# Redesigning an antibody against a MarR family regulator

The target is a DNA-binding transcriptional regulator of the MarR family, from Clostridia. Its site spans several helices and adjoining loops, mixing aromatic and charged side chains.

Target sequence: MPHTTDIGFQLHSLSNLMKRRMEHSDAFSHMDDNVTRNNGWILNYLAYHSDRDIYQKDIENDFCIRRSTVSKVIRLMETKGLIRRETVPNDARLKKLVLTPNGKKLQAAIERDQQETERLLRQGVTEEELQMFFQVMEKFKKNIQ

Starting antibody Fv: VH: EVQLVESGGGLVQPGGSLRLSCAASEFTSYYYEMSWVRQAPGKGLEWVSVITDTYKTDYADSVKGRFTISRDSSKNTLYLQMNSLRAEDTAVYYCARKEKGKKLNYWGQGTLVTVSS VL: DIQMTQPPSPLFASVGDRVTITCRASQSIGSALAWYQQKPGKAPKLLIYKASTLQSGVPSRFSGSGSETEFTLTISSLQPDDFATYYCQQSKELPWTFGQGTKVEIK

The prefixes H: and L: mark the heavy and light chains, each numbered sequentially, and target residues have no prefix. All structures and binding outcomes here are computed predictions, not measurements.

## Variant 1

H:Y31M/H:K100Y/L:A32V ranks higher than the start and becomes the working design. In CDR-H3, H:Y100 trades the lysine's bonds to Q107 and E111 for packing and a hydrogen bond with N44. H:M31 gives up contact with N44 and Y48, while L:V32 stays against R52. The antibody also shifts, bringing H:F27 onto R122 and F134, and H:Y32 onto Y48, so the gain may lie in the new pose.

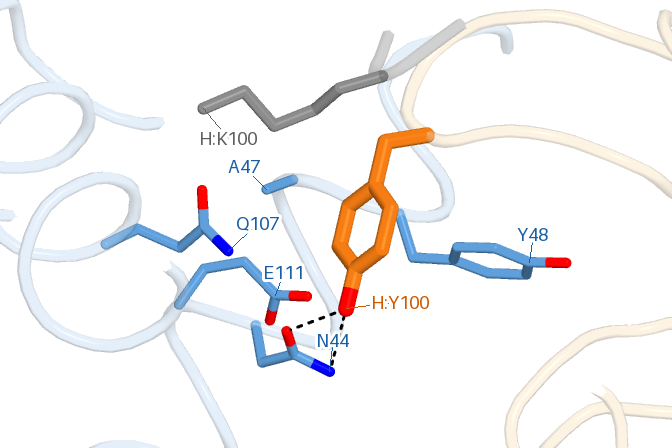
H:K100Y near N44, Y48 and E111, with the old side chain gray, the new orange and target residues blue. In every panel, a dashed line is a polar contact in that particular model; the text follows the consensus of the predictions, so the two can differ.

## Variant 2

H:D53T/H:T54Q/H:G101T ranks far lower, with no reliable placement of the antibody. In the working design, H:D53 hydrogen-bonds to H49, H:T54 rests on D62 and F63, and H:G101 bonds backbone to backbone with A47 and Y48. A branched threonine could obstruct that close approach, though the other replacements may also contribute.

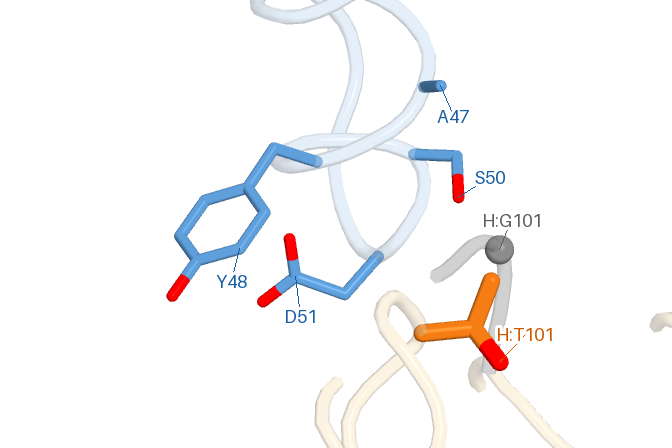
H:G101T beside A47, Y48, S50 and D51.

## Variant 3

With H:T54N/H:K98D, the design ranks far lower and its pose is uncertain. H:K98 had held Y48 through packing and hydrogen bonds, and formed a salt bridge with D51. Aspartate is shorter and would face D51 with a like charge, a plausible penalty that cannot be separated from the change at H:T54.

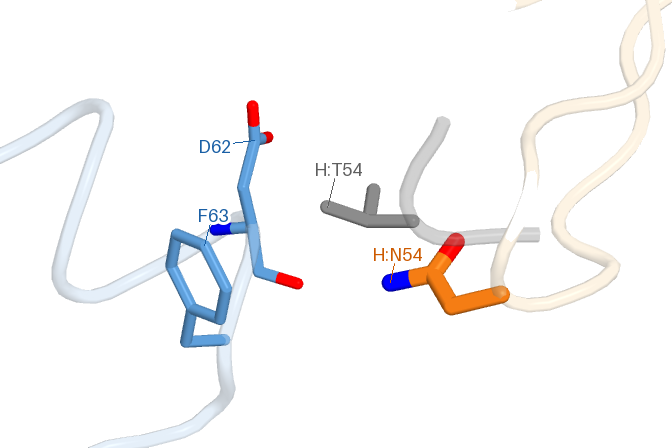
H:T54N near D62 and F63, overlaid on the earlier pose.

## Variant 4

The CDR-H1 pair H:F27Y/H:Y32G ranks far lower, yielding no dependable complex. Glycine removes the ring that lay against Y48 and may loosen the loop. Tyrosine adds a hydroxyl where H:F27 met R122 and F134, and either change could be responsible.

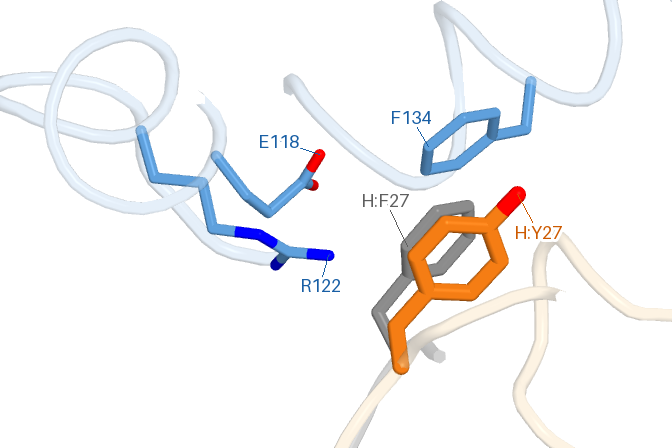
H:F27Y near E118, R122 and F134, overlaid on the earlier pose.

## Variant 5

H:T54N/H:Y100K ranks far lower, and its contacts cannot be assigned. The replacements remove the ring beside N44, A47 and Y48 and the threonine against D62 and F63. Asparagine lacks threonine's methyl group and may fit poorly beside F63.

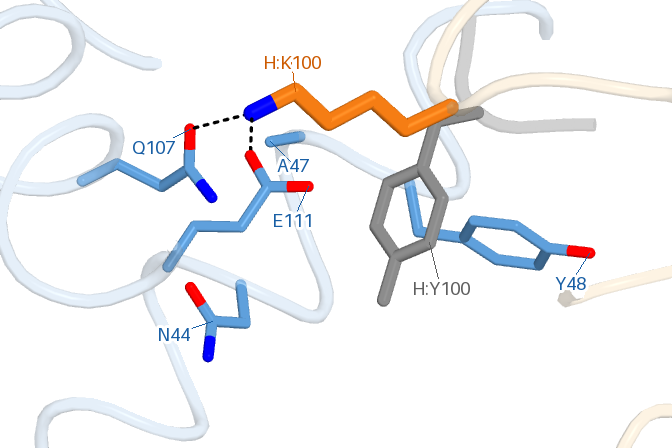
H:Y100K among N44, A47, Y48, Q107 and E111.

## Variant 6

H:Y55W/H:E99D/H:K103N ranks higher, and all three replacements are carried forward. None makes much contact: H:W55 has no stable partner, H:D99 still grazes Y48, and H:N103 brushes R52 as well as D51. Elsewhere, salt bridges appear from H:E33 to R52 and from L:K92 to D53, and H:K98 settles against R52. The benefit is probably indirect, through a better fit to this charged target loop.

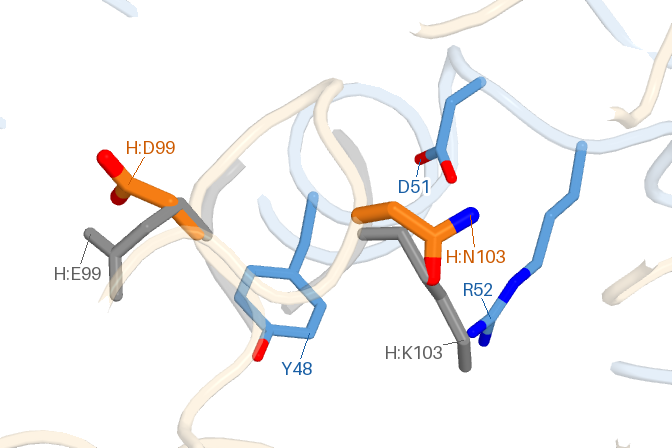
H:K103N and H:E99D near Y48, D51 and R52.

## Variant 7

The combination H:F27G/H:K102P/L:K92N ranks far lower. Glycine abandons the phenylalanine's packing against R122, L130 and F134, and neutral L:N92 loses the salt bridge to D53. H:P102, like the lysine, only skims D51. A new bridge from L:K50 to D53 apparently cannot cover the losses.

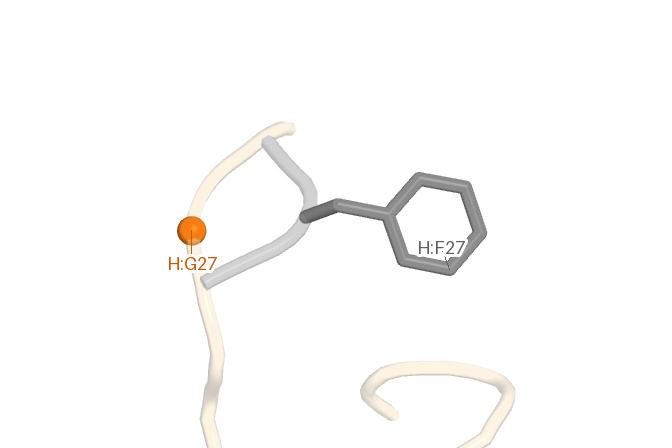
H:F27G, with the earlier antibody overlaid on the new pose and no target residue near enough to draw.

## Variant 8

H:Y30F/H:Y100K ranks higher and takes over as the working design. Without its hydroxyl, H:F30 loses the hydrogen bond to Q114, along with packing there and on E111. H:K100 keeps contact with A47 and Y48 while regaining the Q107 hydrogen bond and E111 salt bridge. Lysine seems to suit this spot because its aliphatic stem packs while its charged tip reaches polar partners. That casts more suspicion on H:T54N in variant 5, although the background differs.

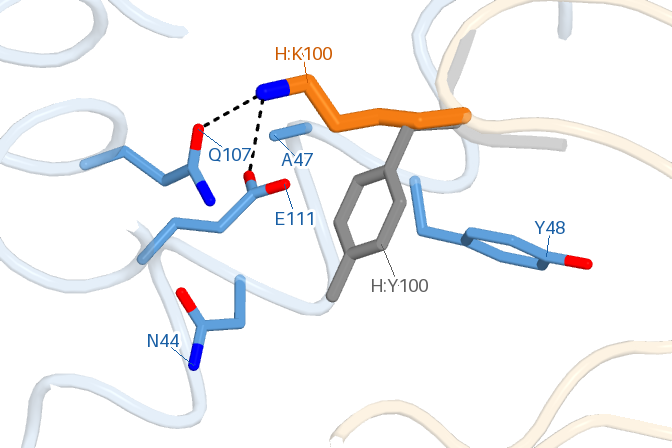
H:Y100K with N44, A47, Y48, Q107 and E111.

## Variant 9

Introducing H:T54R/H:G101K gives a far lower rank and no trustworthy pose. Two long cations replace small residues that sat against D62 and F63 and against the backbone of A47 and Y48. Crowding is a reasonable explanation, even with acidic D62 nearby.

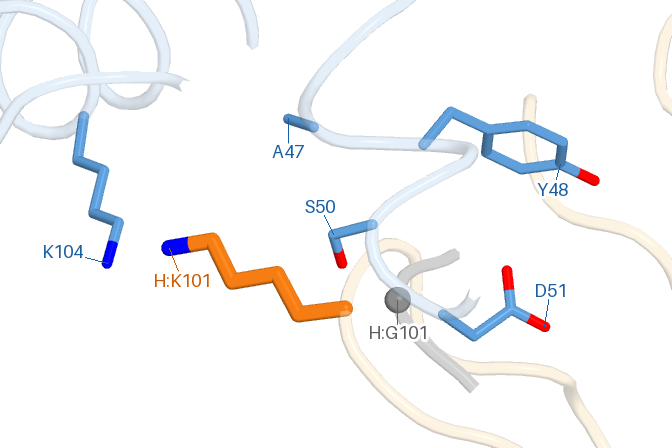
H:G101K near A47, Y48, D51 and K104.

## Variant 10

H:K100Y/L:S31T/L:L94F ranks lower. The tyrosine lies against A47, Y48 and E111 but makes neither the salt bridge nor the Q107 hydrogen bond. Neither light-chain position has a lasting contact before or after, so the missing lysine is the likeliest cause.

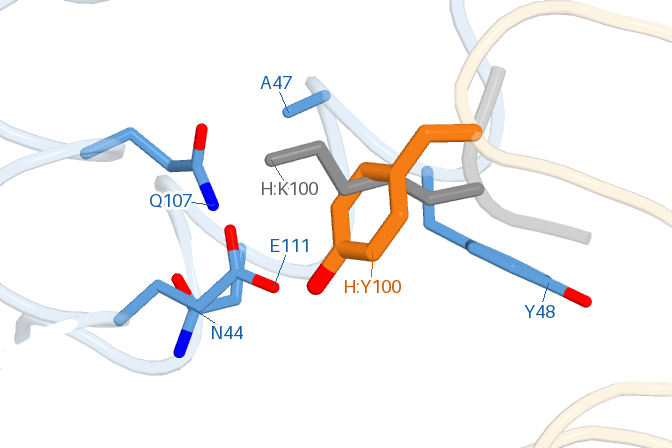
H:K100Y beside A47, Y48, Q107 and E111.

## Variant 11

H:K100Y/L:S31T/L:K92Y ranks far lower. H:Y100 retains only Y48, L:Y92 exchanges the D53 salt bridge for a glancing contact with R52, and L:T31 just reaches D51 and D53. The antibody moves, separating H:F27 from F134, H:Y32 from Y48 and H:E33 from R52. Removing two charged anchors together may let it slip.

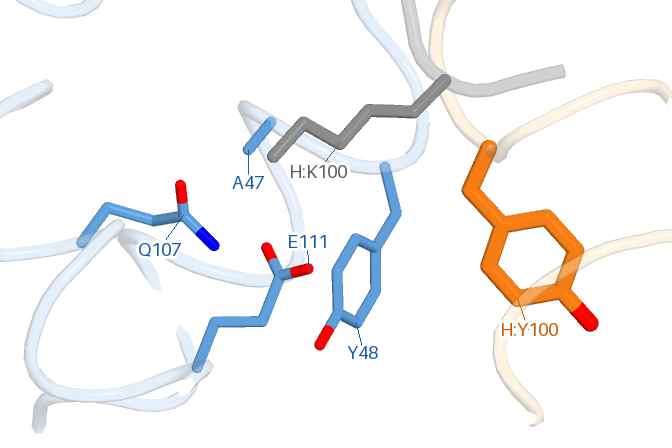
H:K100Y near A47, Y48, Q107 and E111.

## Variant 12

With H:K100Y/H:K102P/L:S91A, the rank is far lower. Tyrosine keeps A47 and Y48 but forfeits Q107 and E111. The other two positions remain marginal contacts of D51 and R52, so contacts alone do not explain the size of the drop.

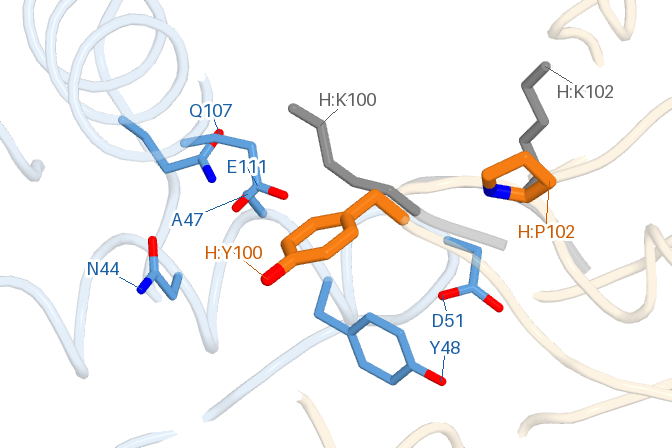
H:K100Y and H:K102P near Y48, D51, Q107 and E111.

## Variant 13

H:D53N/H:K100Y/L:S91A ranks far lower. H:N53 preserves the hydrogen bond to H49 but no longer packs against it, and L:A91 changes little at R52. The looser fit at H49 may compound the loss of the H:K100 bonds to Q107 and E111.

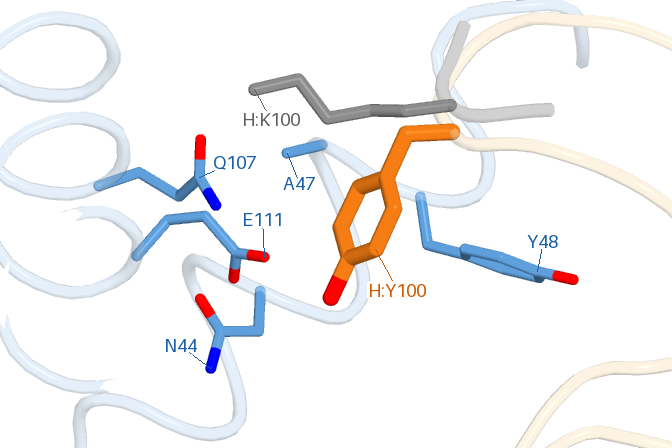
H:K100Y among N44, Y48, Q107 and E111.

## Variant 14

The set H:D53N/H:K100Y/H:N103G ranks far lower. H:N53 leaves Y48 and H49, H:Y100 holds only Y48, and H:G103 loses a faint contact with D51 and R52. In the altered pose, H:Y32 stops packing against Y48, H:E33 loses its hydrogen bond there, and H:F27 leaves F134. A more flexible CDR-H3 could contribute.

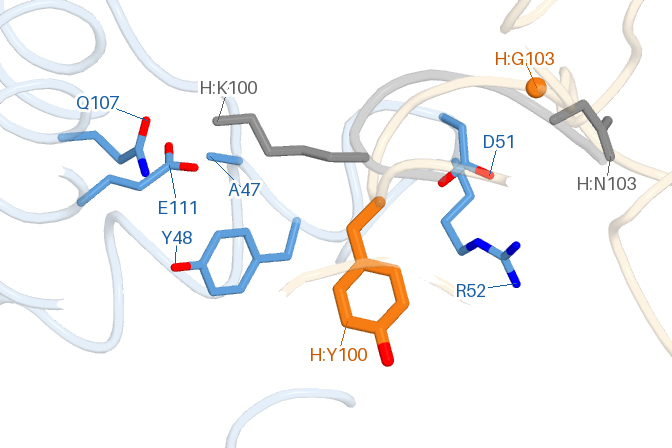
H:K100Y and H:N103G near Y48, D51, R52 and E111.

## Variant 15

H:K100Y/H:K102P ranks far lower. Tyrosine makes the same contacts as in variant 10, again without the lysine's polar bonds, and H:P102 hardly meets D51. The steeper drop suggests that proline strains the loop, though it is never tested alone.

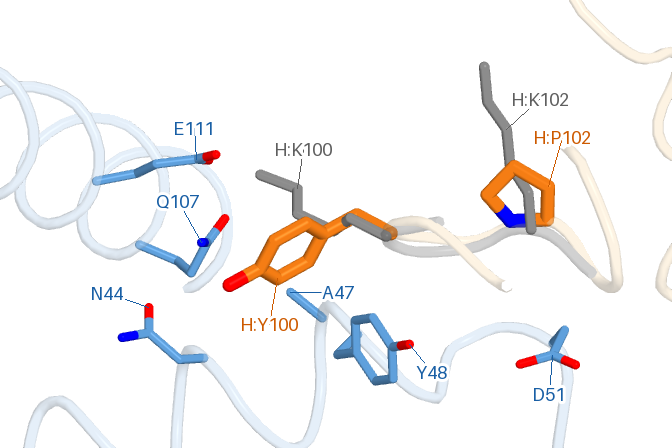
H:K100Y and H:K102P beside A47, Y48, D51 and E111.

## The final design

Variant 8 is the best overall, ranking far higher than the start, with moderate confidence in its predicted interface. It carries H:Y30F/H:Y31M/H:Y55W/H:E99D/H:K103N/L:A32V, with the original H:K100 restored.

Final sequence: VH: EVQLVESGGGLVQPGGSLRLSCAASEFTSFMYEMSWVRQAPGKGLEWVSVITDTWKTDYADSVKGRFTISRDSSKNTLYLQMNSLRAEDTAVYYCARKDKGKNLNYWGQGTLVTVSS VL: DIQMTQPPSPLFASVGDRVTITCRASQSIGSVLAWYQQKPGKAPKLLIYKASTLQSGVPSRFSGSGSETEFTLTISSLQPDDFATYYCQQSKELPWTFGQGTKVEIK

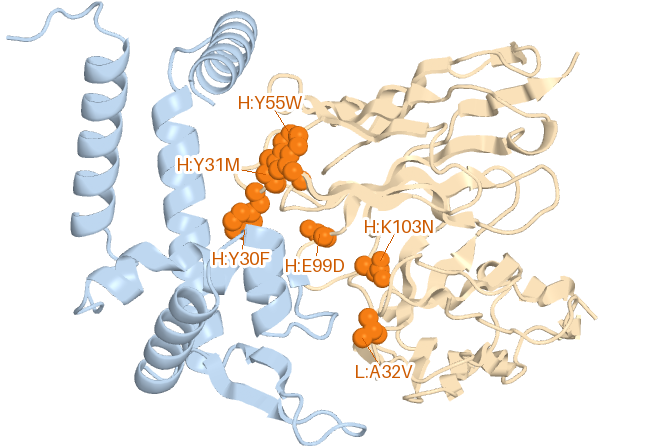
The final complex, with the target pale blue, the antibody pale orange and side chains that differ from the start as orange spheres.

## What this target wants

The predictions favor a binder centered on Y48, enclosing it with aromatic H:Y32, the stems of H:K98 and H:K100, and the backbone of H:G101. Around that center they favor complementary charges: H:K98 with D51, H:E33 with R52, L:K92 with D53 and, in the final background, H:K100 with E111. The flanks appear to suit phenylalanine at H:27 against R122 and F134, aspartate at H:53 beside H49, and compact threonine at H:54 against D62 and F63.

Because replacements always come in groups, individual preferences remain inferences. The predictions argue against enlarging H:T54 or H:G101, stripping the rings from H:F27 or H:Y32, putting proline at H:102, or removing the charge from H:D53, H:K98 or L:K92.